# A minibinder for a Fasciola sulfotransferase

The target is a sulfotransferase family protein from the liver fluke Fasciola. Its binding site spans an exposed helix, the neighboring helices and nearby loops, mixing hydrophobic and charged side chains.

Target sequence: MGRTGTVSLKAALETIYEAPCYHSLEIRQNRRVHILAWECLLKQLQADSNMKIPSEQIYSLLEGYHSSTGTLVSAFYRQLMDIYPEAKFILSVRESQSWIESLRATVLPKGGLKFPNEVHDEAFFGNMFLRINTTSFRCNLGANVDLDDDHALVSAFEHRIRTIENTIPADHLLVYRVEHGWKPLCEFLEVPVPNTPFPWLNTREEFIAEWNAVFEEVQ

The starting binder had 65 residues in three helices: SIPEARGRVINLLFRLERRGDRRLDRIIDRAQQRIYYASETMSDEGYEEVLEEVEEELEEELEEQ

Folding the sequences together gives this model.
Amino acid sequence: MGRTGTVSLKAALETIYEAPCYHSLEIRQNRRVHILAWECLLKQLQADSNMKIPSEQIYSLLEGYHSSTGTLVSAFYRQLMDIYPEAKFILSVRESQSWIESLRATVLPKGGLKFPNEVHDEAFFGNMFLRINTTSFRCNLGANVDLDDDHALVSAFEHRIRTIENTIPADHLLVYRVEHGWKPLCEFLEVPVPNTPFPWLNTREEFIAEWNAVFEEVQ
Amino acid sequence: SIPEARGRVINLLFRLERRGDRRLDRIIDRAQQRIYYASETMSDEGYEEVLEEVEEELEEELEEQ
């Protein structure tokens, strides 16, 4: 789930496997061609949480990646269980009050964010990227969750954790807090602990700077 | 149908992107933008026509030497 350290987890997995880890940031940075495919899949998922994905489509999207993380791909965890029956899943979690505070400071401030200017191609991509992220939140937290109601968001966040724990077999699932660093992650994945420090990424200050850069580019 | 036509277009876009040719990047971006705006502004019939037109254009790009 977003704001639970998914960018740190991405960097950690890339260190462990020495290969790229898929995340919605990959779309923004390297794989713009994926934007339409994820939009279409998210619309289908909104309409039917048990929708079926042709495995070839997922193989094409994830080609070249050893792992994936983040709100977008994890919205499809039921489908991914079927497509990758041997996959290990990492459910990144955070204390709920800390989570809602981080969410309000970054991706979902009360009063909203201004939409990018649509005068050129970058405005189009920015709008689609925002739409994918918003729809991913809805697919993970509930189609009708009140985004202005902190208690509803916290309840949905906690409910999602329970649902995933009841759906993914315990031997294929790690419920993980990024503040615990390498040890529980590497034990679950059955890999050696890297010699490098655990990557602590995507602070509120870093996110705000990146967001402002996107707005400046589209204006 | 719209889901089937859209799936064919997405597959063609992935094939074009795999070519690694930066000249195709603009074609890929334009195609996605055109499809997005059609999906937001047109009837289902109009949207499906745009998807079929884009499919034909992308097939032509893949066939060029």

All structures and binding effects described here were computed, not measured. Each design was made from the working design, the best so far, and compared with it.

## The central helix and its flanks

The first design combined D29->W and Q32->V and was a poorer predicted binder. Binder D29 had formed a salt bridge with target R32, while binder Q32 had hydrogen-bonded to the backbone of target R32 and L36. The tryptophan spread across target R32, D121, F124 and F125, but the short valine reached only L36. The added surface may not have repaid the lost polar bonds.

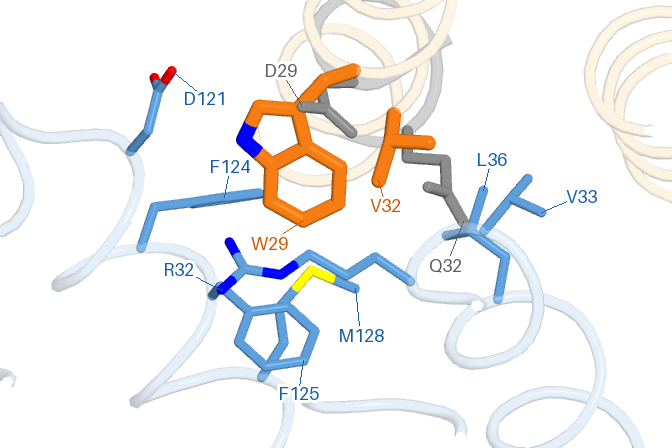
Q32->V and D29->W near target R32, L36 and F124, with old side chains gray, new ones orange and target residues blue. These views use one predicted model apiece and draw its polar contacts as dashes; the text follows the consensus of the predictions, so the two can differ.

The calculation also disfavored I28->V, D29->M and I35->F together. These mutations shortened a side chain resting on target V33, removed the charge paired with target R32 and enlarged a side chain against target L36. The binder could not be placed reliably, and no single mutation could be blamed.

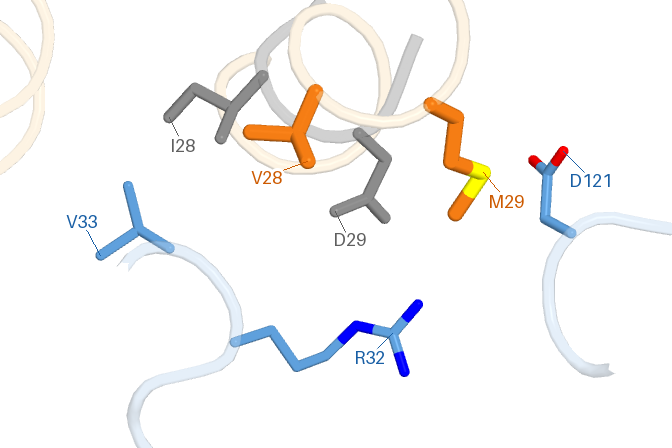
D29->M and I28->V, laid onto the earlier pose, near target R32, V33 and D121.

F14->A left predicted binding about the same. The binder's ring had covered target V33, H34, A37, S60 and L61, whereas alanine made no lasting contact. New contacts from binder L13 to target V33, and from binder E17 to the backbone of target R32, may have compensated. The working design kept F14.

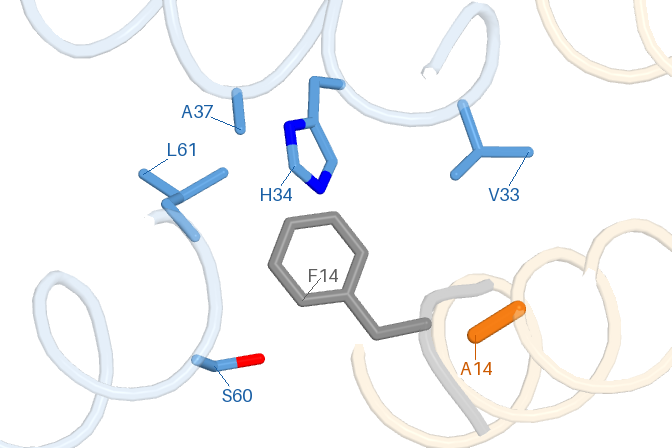
F14->A beside target V33, H34, A37, S60 and L61.

Pairing L13->Q with E17->H gave a far poorer predicted binder, with no dependable pose. Binder L13 had only grazed target V33 and L36, while binder E17 had leaned on V33 and formed a salt bridge with target R31. Adding polarity beside a hydrophobic patch while removing a charge pair may have been too much at once.

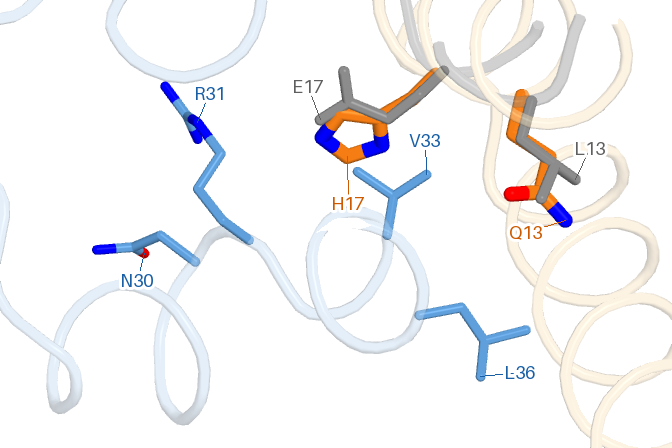
E17->H and L13->Q near target R31, V33 and L36.

L13->R, F14->Q and I28->R were strongly disfavored by the calculation, and the pose was again uncertain. All three replaced hydrophobic binder side chains near target V33 with polar or charged ones. Burying such groups is costly, and nearby target R31 and R32 could have repelled the arginines.

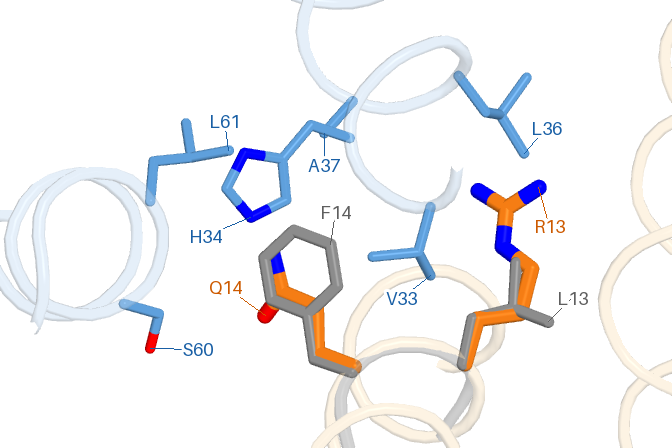
F14->Q and L13->R, laid onto the earlier pose, near target V33, L36 and L61.

## The edge around target Q57 and E63

R18->W made a poorer predicted binder. The binder's arginine had formed a salt bridge with target E63, and with tryptophan no arrangement was convincing. Either the lost charge or the rigid bulk could have been responsible.

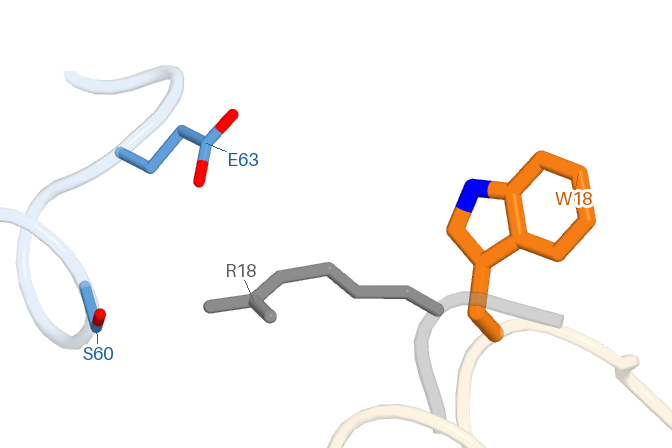
R18->W near target S60 and E63.

With N11->M, the prediction hardly moved. The binder's asparagine had no stable partner, and methionine reached target S60. A small polar residue probably offered it little hydrophobic surface, and the mutation was not kept.

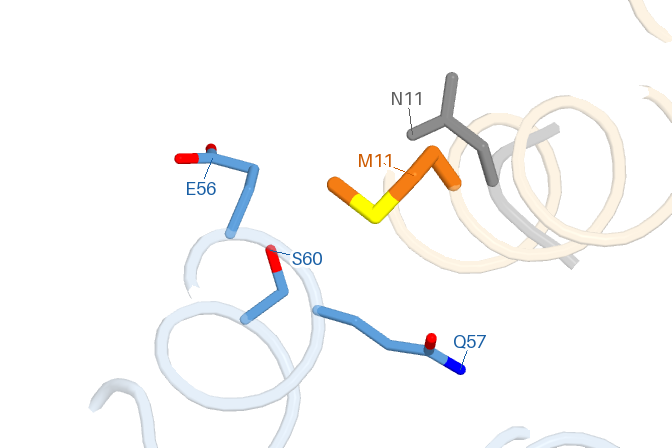
N11->M near target E56, Q57 and S60.

G7->H with D44->P was favored by the calculation and became the working design. Where glycine had offered no side chain, histidine lay against target Q57 and hydrogen-bonded to it. Binder position 44, in the third helix, had no persistent target contact before or after. The histidine was thus the likelier cause, although it was not tested without the proline.

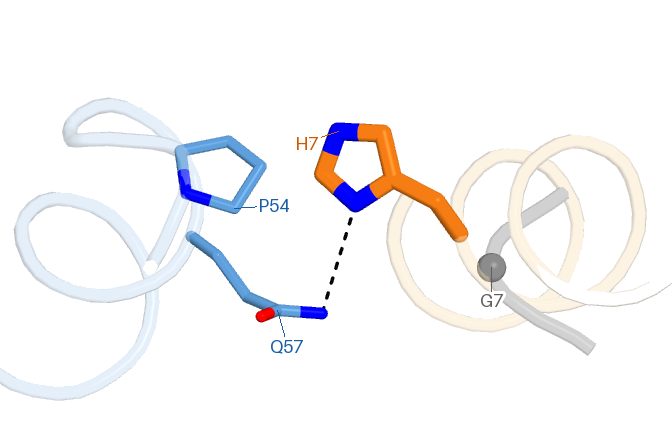
G7->H near target P54 and Q57.

## The surface between target L36 and M128

H7->Y, I10->L and Q32->I together produced a better predicted binder, and all three were carried forward. The tyrosine lay along target E56 and Q57, without the histidine's hydrogen bond. The leucine touched target L36 as well as A37. The isoleucine gave up glutamine's bonds to the target backbone but nestled among R32, V33, L36 and F125.

Isoleucine may have filled this largely hydrophobic space better than the earlier valine, though both came with other mutations and neither effect was isolated.

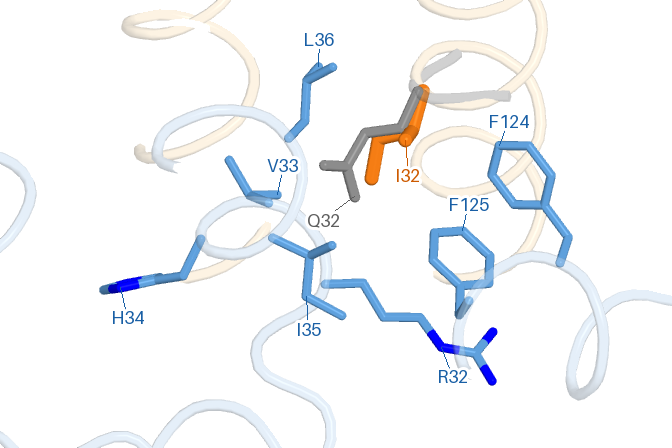
Q32->I among target R32, V33, L36, F124 and F125.

The calculation favored Y36->H, which joined the working design. The binder's tyrosine had rested on target E39, F124 and M128 and hydrogen-bonded to R131. Histidine kept that packing but bonded to E39 instead, and binder I32 now reached target M128. A smaller ring able to donate a hydrogen bond to the acid seemed to suit this spot.

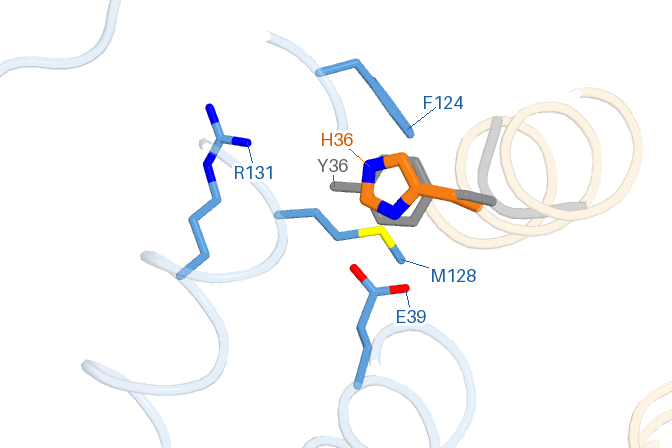
Y36->H with target E39, F124, M128 and R131.

## The region around target Q44 and Q57

R6->Q gave a better predicted binder and was retained. Both side chains touched target C40, but glutamine added a hydrogen bond to target Q44, which binder P3 now also met. Elsewhere, binder E17 regained its salt bridge with target R31 while a few other contacts lapsed. The neutral amide plausibly matched Q44 better than the long, charged arginine had.

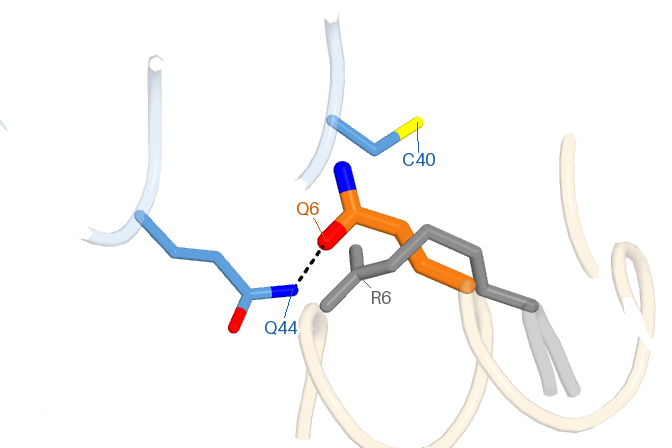
R6->Q beside target C40 and Q44.

Y7->H made no appreciable difference to predicted binding, so tyrosine stayed. By then it lay against target L41, P54 and Q57, with hydrogen bonds to Q44, Q57 and the K52 backbone. Histidine kept only the packing against P54 and Q57. That shared contact may have been what counted, since the tyrosine's extra bonds brought no clear advantage.

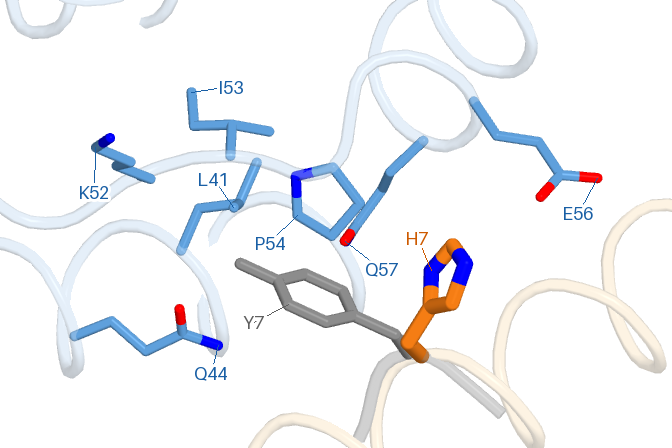
Y7->H near target L41, Q44, K52, P54 and Q57.

The calculation was indifferent to N11->D, which was set aside. Both side chains merely brushed target Q57. Together with the methionine result, this suggested that binder position 11 was peripheral.

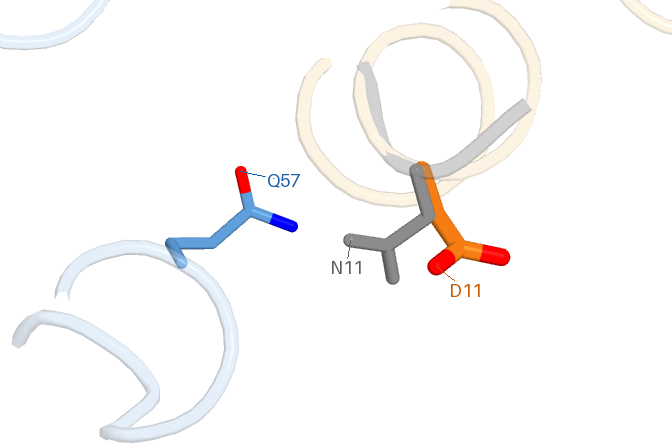
N11->D beside target Q57.

## The charged rim at target D121 and R31

Q33->M with E61->V was neither a better nor a poorer predicted binder, and neither mutation was adopted. Binder Q33 had hydrogen-bonded to target D121 and lain against F124 and F125. Methionine touched the same residues without the bond. Binder position 61 stayed clear of the target in both forms.

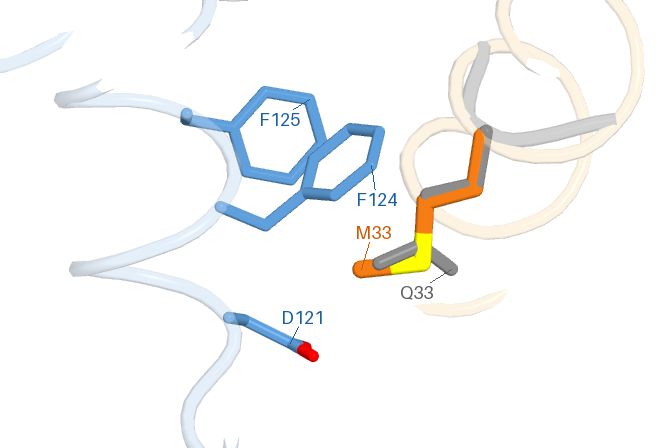
Q33->M against target D121, F124 and F125.

For E17->Q, the prediction was essentially unchanged, and glutamate remained. Glutamine lost the salt bridge with target R31 but still leaned on V33. The charge therefore appeared dispensable, so its loss alone was unlikely to explain the earlier result for L13->Q with E17->H.

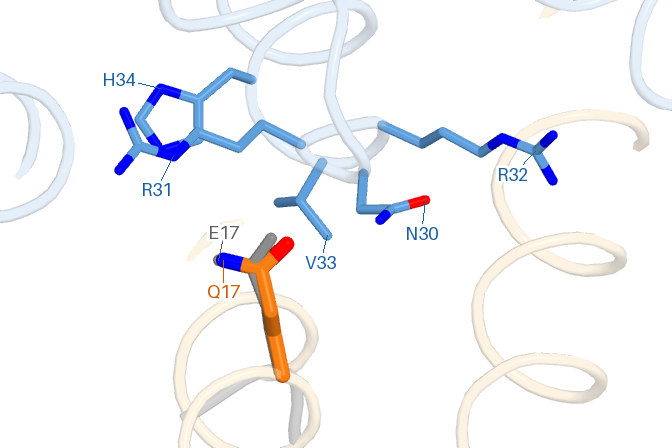
E17->Q near target R31 and V33.

Q33->M alone also left predicted binding level and was not kept. It again traded the hydrogen bond to target D121 for simple contact while staying on F124 and F125. Covering those rings may have mattered more than the side chain's polarity.

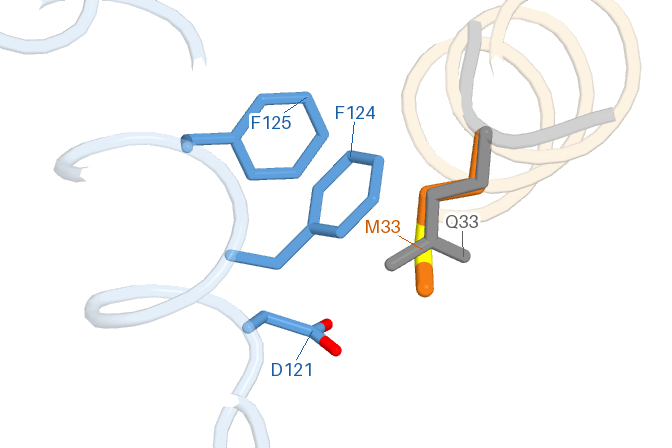
Q33->M on its own, beside target D121, F124 and F125.

## The whole interface

The best design overall was the one completed by R6->Q. It also carried G7->Y, I10->L, Q32->I, Y36->H and D44->P, and it was a far better predicted binder than the start, with a confidently modelled interface.

Final sequence: SIPEAQYRVLNLLFRLERRGDRRLDRIIDRAIQRIHYASETMSPEGYEEVLEEVEEELEEELEEQ

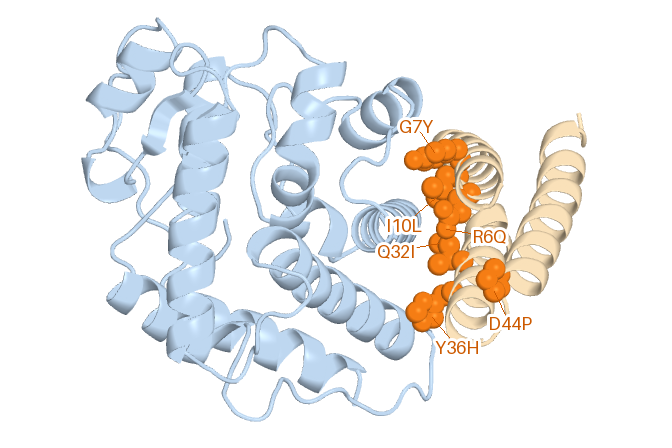
The final complex, with the target pale blue, the binder pale orange and side chains that differ from the start as orange spheres.

The predictions favored a hydrophobic center over target V33, L36 and A37, supplied by binder L10, L13, F14, I32 and I35, although F14 alone could shrink without evident cost. Around it, they favored glutamine at binder position 6 for target Q44, and histidine at 36 for target E39, F124 and M128. Position 7 did equally well with tyrosine or histidine against target P54 and Q57, and positions 11, 17 and 33 tolerated the single mutations tried.

The predictions argued against putting several polar or positive side chains near target V33, or replacing binder R18 with tryptophan opposite target E63. Binder D29, paired with target R32, also looked worth keeping, though the disfavored designs that removed it carried other mutations too.